A threonine in a short loop between two strands of the bacterial transcription elongation factor GreA sat at the center of this site, where both chains of an antibody Fv met it.

The target sequence was: MVKQVVLTKEGLEKLENELEELKSVKRKEVAEKIKVALSFGDLSENSEYDEAKNEQAIIEARIADIEVLLKNVRVLDESELSSENVHIGSKVELRVVNPETGSSRVVNYRMVGSNEADPVNGCISDESAVGKAILDHGIGDKVTVEVPAGVMEYEILAISK

The starting binder was: VH: QVQLQETGGGLVQPGASMKLSCKASGFTFTSSAIYWVRQRPGQGLEWVAWINRDGGKTDYNDKVKGRATITRDTSSNTAYLQMSSLTSEDTAVYYCARLYNIIDYWGQGTTVTVSS VL: DIVLTQTPLTLPVSPGQRATISCRASQSLTYEGLKYLQWYQQKPGQPPKLLVYWVSNLFSGVPARFSGSGSGTDFTLTIHPVEPEDFATYFCQQDLQLPVTFGGGTKLEIK

Predicted complex (target, then binder):
């Protein structure tokens, strides 16, 4: 069962581009690899054929996954973005405090759907522990989040679009 | 200019107590937590204790828990580390350090030698 | 406790060369893109001095020849080019959880 996925316009475009590349380029490339592998004379063991068939299965599975996802997507309208509370699409500035060590820092994130998550580049999922905790909260709110290393305290300093 | 100055080290006998001081200047004392970190001869750095900005929270390395007390006095801009039941394992240079988001500035250290 | 293992223990280099010091953590020091690792320099008879915080940020006044990188459990301090004043011992340090722990140190020596 596939749940509805909320994406930004940019997130939708990335998925559509990946799907087109898979269908128009990668699928054809792997079909050619299979054709070439079948030209070998050793019928009992053909590692190039087995590798190409495995690659084909991966490509077709990804195509199917994206097609299902795209049938269940809702794209955020620009009018749905707000600076009052944290939502998908919000840019948030947080103070992150480790209450056990006293260490703290200011961090900036963009809230995104789970399919767009990229924490290294500052895009956190609304389904992550941090994302869930700050969702629907406003400036000045403090939340605590259990992480693998313990508990972290987050204060919302700013929200923008 | 941020400065931290430790005093109170010296030679002590096993089983004795000590009280180290960390005088702070060049910053708003109450804006920062204070760490005590020690370095045994020829060895690395080991956290001893910390106290938060207002003194409401403290914590200690298990090796000193029960015999160490960290305190701070905002009127004199000074933090203290008191330890009892000293052993030769407590022989070290003791540093205080400022926590301002991360541990950024350290004092010069004070040497405690525990010997018979 | 989070154990930080530094390699090498001793690193002989000539001035002008590149020095690379590694720190490996017993568990990830990265959570949601946040990194909890610092580098300190210590010369004999002196306290540690902060060089790099949160893996890759240079502390105020630290020359650009110092740089830090890494994620997860593997971290690197790089000095390029090595200057005569850089011969010292270097420590990594984590502040993700108590006890706050330090690496055992890497002594950068003139070759």
């Amino acid at each position: 069962m596939v749940k509805q996925v909320v994406l930004t316009k940019e997130g939708l475009e990335k998925l559509e581009n990946e799907l087109e590349e898979l269908k128009s380029v990668k699928r054809k490339e792997v079909a050619e690899k299979i054709k070439v592998a079948l030209s070998f004379g050793d019928l009992s063991e053909n590692s190039e054929y087995d590798e190409a068939k495995n690659e084909q299965a991966i490509i077709e599975a990804r195509i199917a996954d994206i097609e299902v996802l795209l049938k269940n997507v809702r794209v955020l309208d620009e009018s749905e973005l707000s600076s009052e509370n944290v939502h998908i699409g919000s840019k948030v500035e947080l103070r992150v405090v480790n209450p056990e060590t006293g260490s703290s820092r200011v961090v900036n994130y963009r809230m995104v759907g789970s399919n767009e998550a990229d924490p290294v580049n500052g895009c956190i999922s609304d389904e992550s522990a941090v994302g869930k905790a700050i969702l629907d909260h406003g400036i000045g709110d403090k939340v605590t989040v259990e992480v693998p290393a313990g508990v972290m305290e987050y204060e919302i300093l700013a929200i923008s679009k | 200019q941020v400065q931290l100055q430790e005093t109170g080290g010296g030679l002590v006998q096993p089983g004795a107590s000590m009280k180290l001081s960390c005088k702070a200047s060049g910053f708003t004392f109450t804006s920062s937590a204070i760490y005590w970190v020690r370095q045994r001869p020829g060895q690395g750095l080991e956290w001893v204790a910390w106290i938060n900005r207002d003194g409401g929270k403290t914590d200690y390395n298990d090796k000193v828990k029960g015999r160490a007390t960290i305190t701070r006095d905002t009127s004199s801009n000074t933090a203290y580390l008191q330890m009892s039941s000293l052993t030769s394992e407590d022989t070290a240079v003791y540093y205080c350090a400022r926590l301002y988001n991360i541990i950024d500035y350290w004092g010069q250290g004070t040497t405690v030698t525990v010997s018979s | 406790d989070i154990v930080l293992t530094q390699t090498p223990l001793t690193l002989p280099v000539s001035p002008g060369q590149r020095a690379t010091i590694s720190c490996r953590a017993s568990q990830s020091l990265t959570y949601e893109g946040l990194k909890y690792l610092q580098w300190y320099q210590q010369k004999p008879g002196q306290p540690p001095k902060l060089l790099v915080y949160w893996v890759s940020n240079l502390f105020s006044g630290v020359p650009a020849r110092f740089s830090g990188s890494g994620s997860g459990t593997d971290f690197t301090l790089t000095i390029h080019p090595v200057e005569p004043e850089d011969f010292a011992t270097y420590f990594c340090q984590q502040d993700l959880q108590l006890p706050v722990t330090f690496g055992g140190g890497t002594k950068l020596e003139i070759k």

That threonine, Thr101, shared its loop with Pro99 and Glu100, and the strand after it ran through Gly102, Ser103, Ser104 and Arg105. Numbering here is sequential along each chain, not by an antibody scheme. All structures and outcomes were computed predictions, and none was tested in an experiment. Each design was built on the best one so far, the incumbent, and compared with it.

The first design made heavy-chain L99N, replacing a CDR-H3 leucine that rested against target Gly102. Its predicted association with the target was disfavored relative to the incumbent. No reliable pose emerged, but a polar amide may have covered the glycine less well than leucine did.

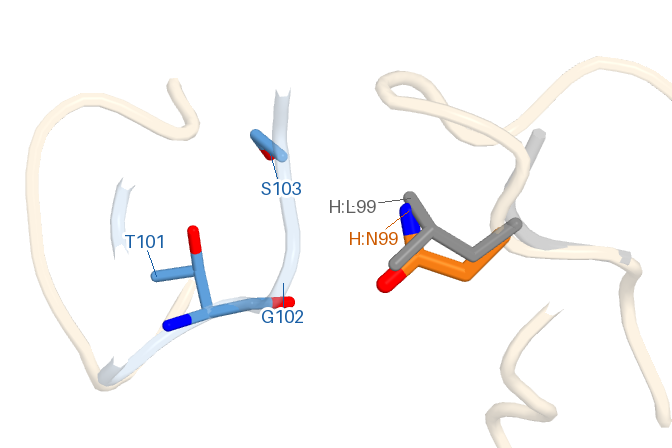
Heavy-chain L99N is overlaid on the earlier pose, with the old side chain gray, the new one orange and target Thr101, Gly102 and Ser103 blue. Only one of the repeated predictions is pictured each time, with dashes for its possible hydrogen bonds; the text goes by what most predictions agree on, which may be fewer bonds.

Next, heavy-chain W50L came with light-chain L96N. The tryptophan had hydrogen-bonded to the backbone of target Glu100 and covered Glu100 through Gly102, while the leucine had touched target Asn98 and Ala149. Engagement likely faded sharply. The complex could not be modelled with confidence; losing the broad ring was a plausible cause, though either substitution could have mattered.

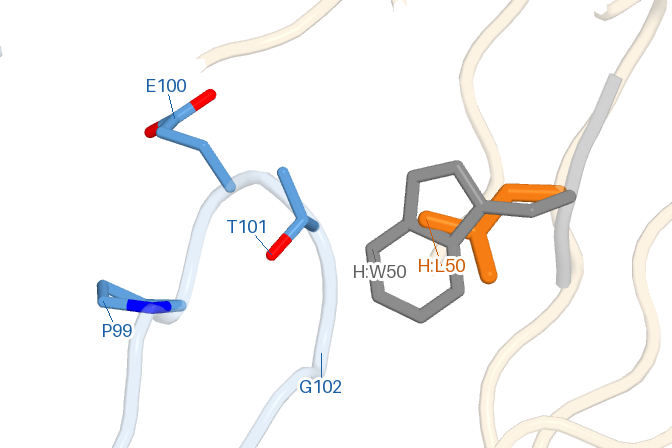
Heavy-chain W50L is overlaid on the earlier pose beside target Pro99 through Gly102.

Heavy-chain G56S/N101F changed a glycine with no stable contact and an asparagine that held target Ser104 through backbone and side-chain hydrogen bonds. With the pair introduced, predicted affinity fell. There was no dependable structure to inspect, but a phenyl ring could not have supplied the amide's hydrogen bond.

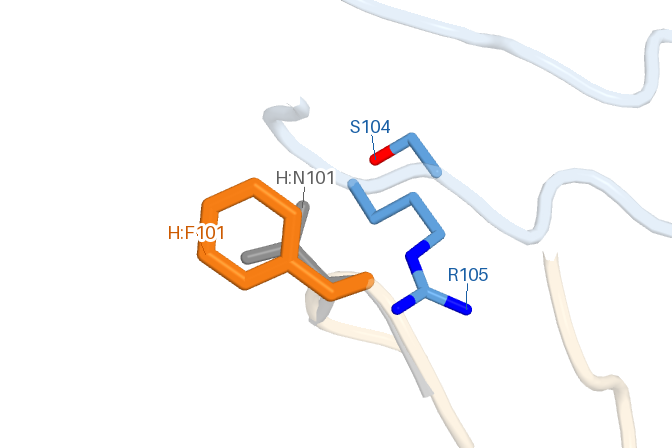
Heavy-chain N101F is overlaid on the earlier pose near target Ser104 and Arg105.

Light-chain Y36F/L98A trimmed a CDR-L1 tyrosine lying against target Met152 and a CDR-L3 leucine lying against Glu100 and Thr101. Modelled binding improved greatly, and this became the incumbent. Phe36 reached target Arg105 as well as Met152, Ala98 kept only Glu100, and light-chain Gln97 gained a hydrogen bond to the backbone of target Ala149. Shedding a hydroxyl and some bulk may have let the light chain settle more snugly, though the two effects could not be separated.

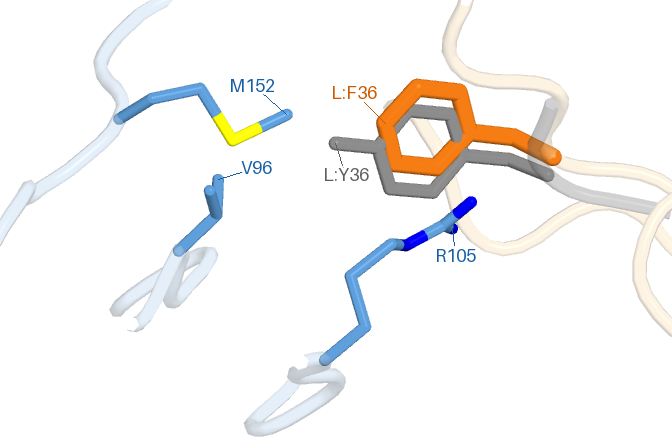
Light-chain Y36F is shown with target Val96, Arg105 and Met152.

Light-chain V100Y enlarged a valine that touched target Thr101. The binder bearing it was predicted to underperform the incumbent. The tyrosine hydrogen-bonded to target Thr101 and Ser103, but light-chain Asp95 lost its own bond to Ser103, and light-chain Leu34 came away from target Val96 and Arg105. The new bonds apparently cost more than they returned.

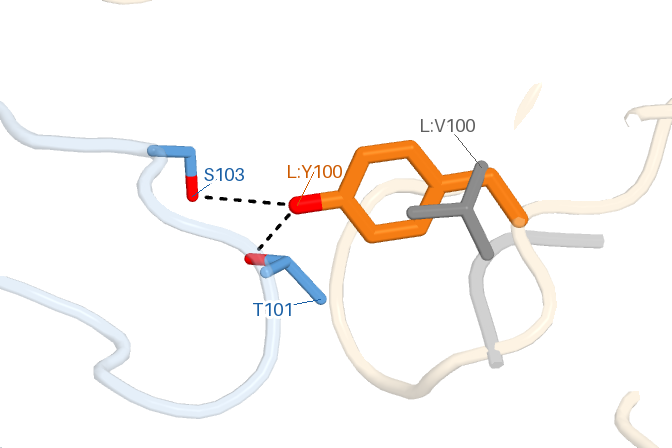
Light-chain V100Y is shown with target Thr101 and Ser103.

Heavy-chain Y35L was then paired with light-chain L34Y. The CDR-H1 tyrosine had hydrogen-bonded to the backbone of target Thr101, and the leucine had nestled among target Val96, Arg105 and Val107. With both made, binding was likely to be far poorer. No trustworthy pose was found, leaving the missing hydroxyl and crowding at the strands as possible causes.

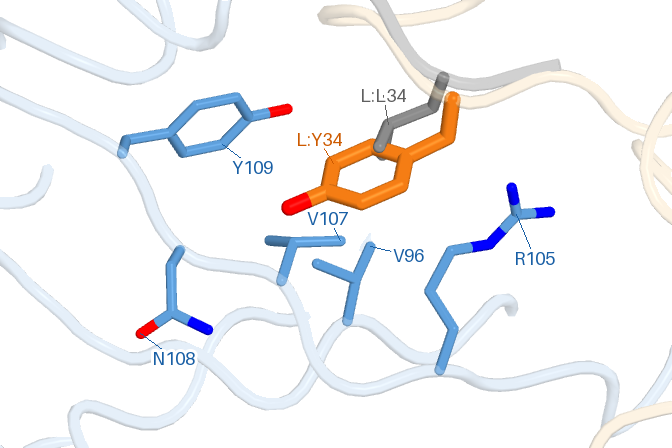
Light-chain L34Y is overlaid on the earlier pose among target Val96, Arg105, Val107, Asn108 and Tyr109.

Heavy-chain N101Y with light-chain G33L replaced the partner of target Ser104 and a glycine that grazed target Pro119 and Val120. Computed association was disfavored relative to the incumbent. The tyrosine kept the backbone pairing with Ser104 but not the other hydrogen bond. The leucine reached target Arg105 and Tyr109, while its CDR-L1 neighbors gave up contacts with Arg105, Val107 and Tyr109. Either loss might have outweighed the gains.

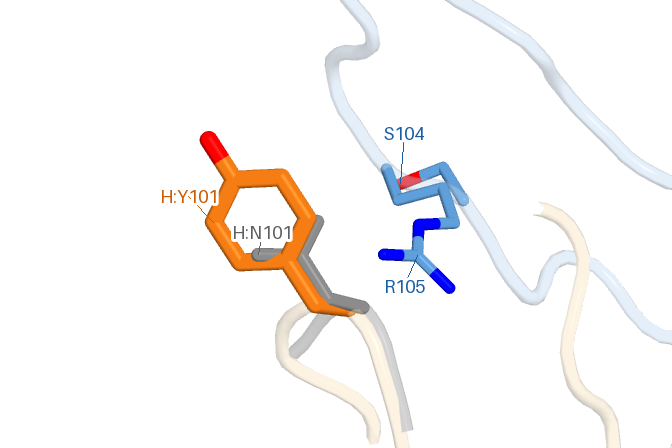
Heavy-chain N101Y is shown near target Ser104 and Arg105, with the old binder overlaid on the new pose.

Light-chain Q97S shortened the glutamine bonded to the backbone of target Ala149. This variant's engagement likely intensified, and it was carried forward. Serine made the same bond, so the contacts did not explain the predicted gain; perhaps a shorter side chain had less freedom to lose on binding.

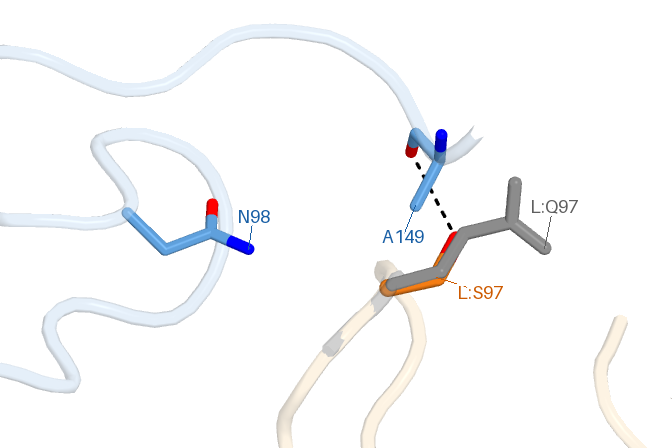
Light-chain Q97S is shown with target Asn98 and Ala149.

Heavy-chain I102P altered a CDR-H3 residue with no lasting target contact, while light-chain F36Y restored the hydroxyl on the ring facing target Arg105 and Met152. Expected affinity fell steeply. Tyr36 only brushed those residues, and heavy-chain Asn101 traded its original bonds to target Ser104 for a different one to that serine's backbone. Heavy-chain Asp59 also sat near the like-charged target Glu100. Proline may have distorted CDR-H3, and the hydroxyl may have hindered packing.

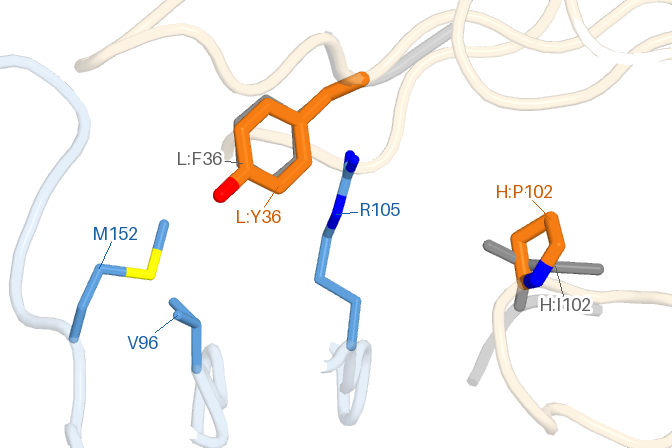
Light-chain F36Y and heavy-chain I102P are shown with target Val96, Arg105 and Met152.

Heavy-chain Y35M, on its own, replaced the tyrosine bonded to the backbone of target Thr101. Predicted binding worsened greatly. Methionine scarcely reached the threonine, and light-chain Asp95 lost its bond to target Ser103 while gaining one to Thr101. The loop seemed to need the tyrosine's reach and hydroxyl.

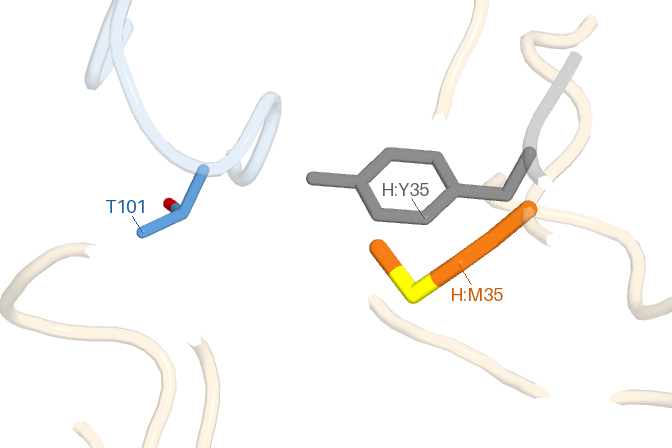
Heavy-chain Y35M is shown with target Thr101.

Heavy-chain N101L with light-chain D95P changed the hydrogen-bonding partners of target Ser104 and Ser103, respectively. This binder was predicted to underperform the incumbent by a wide margin. Its placement was uncertain, but neither new side chain could bond to a serine hydroxyl, and proline may also have strained CDR-L3.

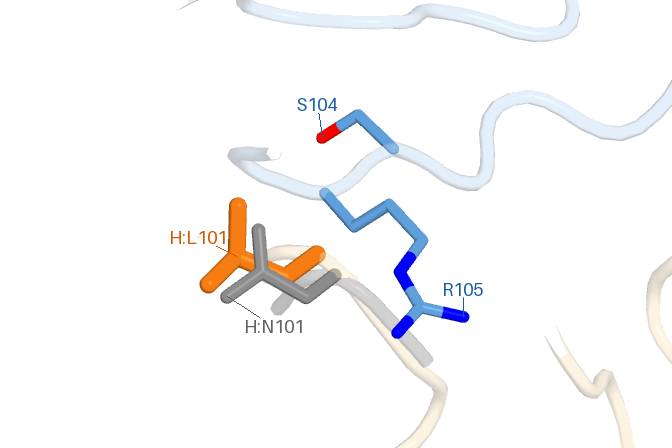
Heavy-chain N101L is shown with target Ser104 and Arg105.

Heavy-chain K57F and light-chain G33S both lay at the rim, where the lysine by now only skimmed target Pro99 and the glycine skimmed Pro119 and Val120. With these substitutions, binding was expected to be better, and the design became the incumbent. Both new residues stayed peripheral. Nearby, light-chain Tyr31 left target Val130 and Pro148, met Ala149 and Gly150, and hydrogen-bonded to the backbone of Val145. The benefit may therefore have been indirect, and neither substitution could be credited alone.

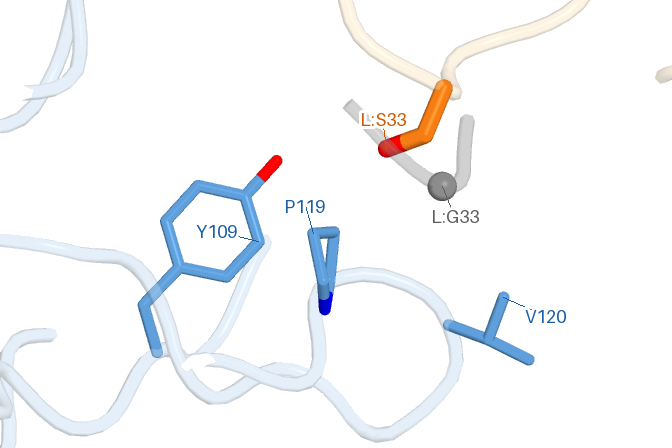
Light-chain G33S is shown with target Tyr109, Pro119 and Val120.

Light-chain F36Y/A98L put back two starting residues. Phe36 had been touching target Arg105 and Met152, and Ala98 had been touching Glu100 and bonding to it through its own backbone. Modelled association was strongly disfavored relative to the incumbent. The binder shifted, losing that bond and the ring's contact with Arg105, although the leucine regained target Thr101. This again suggested that the smaller pair fitted better.

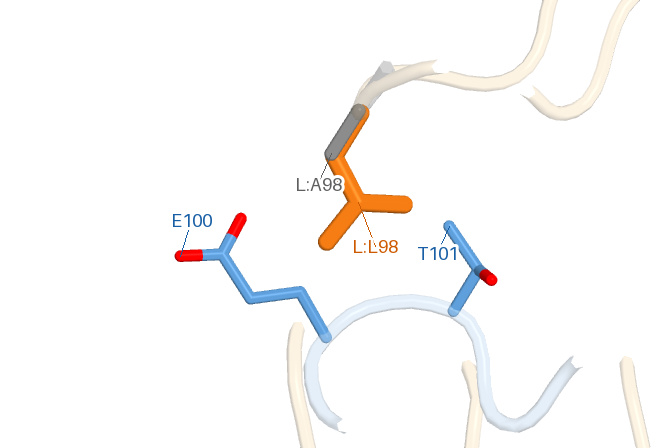
Light-chain A98L is shown near target Glu100 and Thr101, with the old binder overlaid on the new pose.

Heavy-chain W50L with light-chain D95N removed the ring covering target Glu100 through Gly102 and neutralized an aspartate that bonded to target Ser103 and, by its backbone, to Asn98 and Thr101. Predicted engagement faded sharply, and no convincing pose remained. Both designs containing W50L had now fared very poorly, which implicated the tryptophan without isolating it.

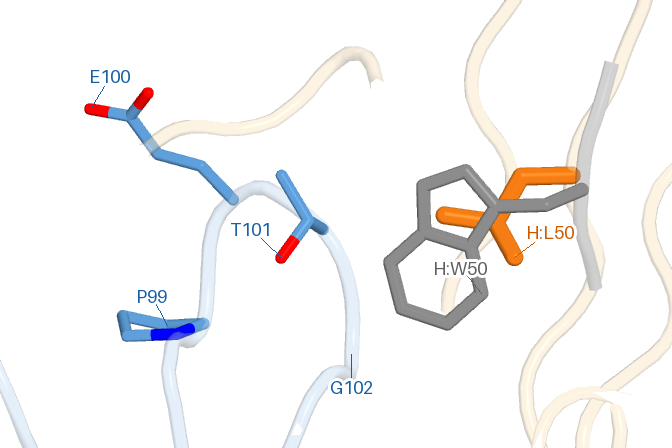
Heavy-chain W50L is overlaid on the earlier pose against target Pro99, Glu100, Thr101 and Gly102.

Light-chain A98S added a hydroxyl to the alanine beside target Glu100. Computed affinity held about steady, and the incumbent stayed. Serine kept the same backbone bond and packing, suggesting that either small side chain fitted.

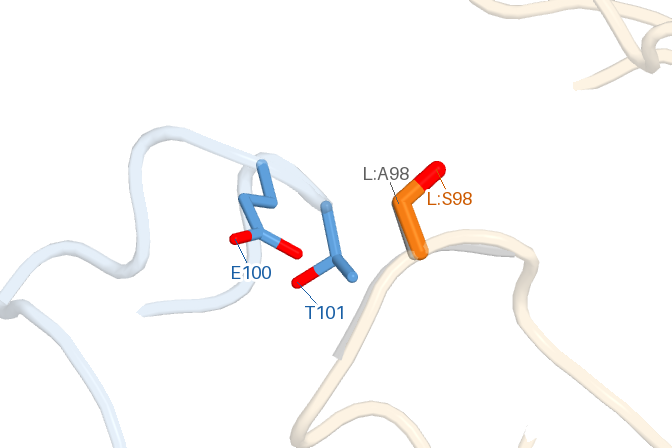
Light-chain A98S is shown near target Glu100 and Thr101, with the old binder overlaid on the new pose.

The best design overall carried heavy-chain K57F and light-chain G33S/Y36F/Q97S/L98A. It was predicted to bind far better than the start, with a confidently modelled interface.

Its sequence was: VH: QVQLQETGGGLVQPGASMKLSCKASGFTFTSSAIYWVRQRPGQGLEWVAWINRDGGFTDYNDKVKGRATITRDTSSNTAYLQMSSLTSEDTAVYYCARLYNIIDYWGQGTTVTVSS VL: DIVLTQTPLTLPVSPGQRATISCRASQSLTYESLKFLQWYQQKPGQPPKLLVYWVSNLFSGVPARFSGSGSGTDFTLTIHPVEPEDFATYFCQQDLSAPVTFGGGTKLEIK

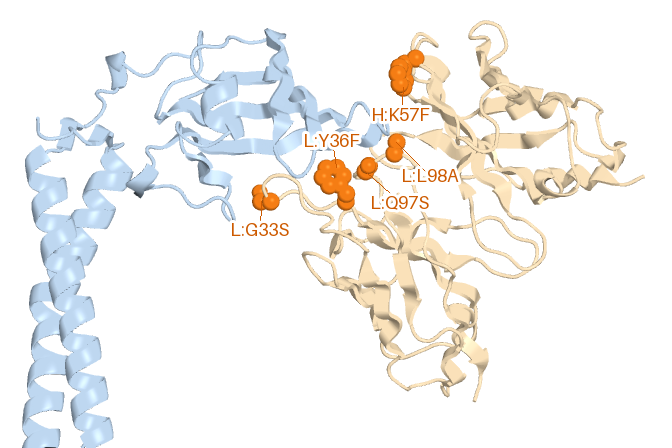
The whole final complex is shown with the target pale blue, the binder pale orange and the side chains that differ from the start as orange spheres.

For this target, the predictions favored aromatic residues able to hydrogen-bond to the backbone of the Thr101 loop: heavy-chain Tyr35 and, on less direct evidence, Trp50. Beside them, they preferred nonpolar heavy-chain Leu99 and compact light-chain Val100. Target Ser103 and Ser104 appeared to want polar partners, light-chain Asp95 and heavy-chain Asn101, though neither was changed alone.

In the light chain, the favored design laid Leu34 and Phe36 across the patch formed by target Val96, Arg105 and Met152, and set Tyr31 against the strands around target Val147. Serine was preferred to glutamine at light-chain position 97, and alanine or serine suited 98. At the rim, heavy-chain Phe57 and light-chain Ser33 were favored as a pair. The predictions argued against adding bulk or proline to the CDR3 loops, restoring light-chain Tyr36 and Leu98 together, and giving up established hydrogen bonds for new contacts.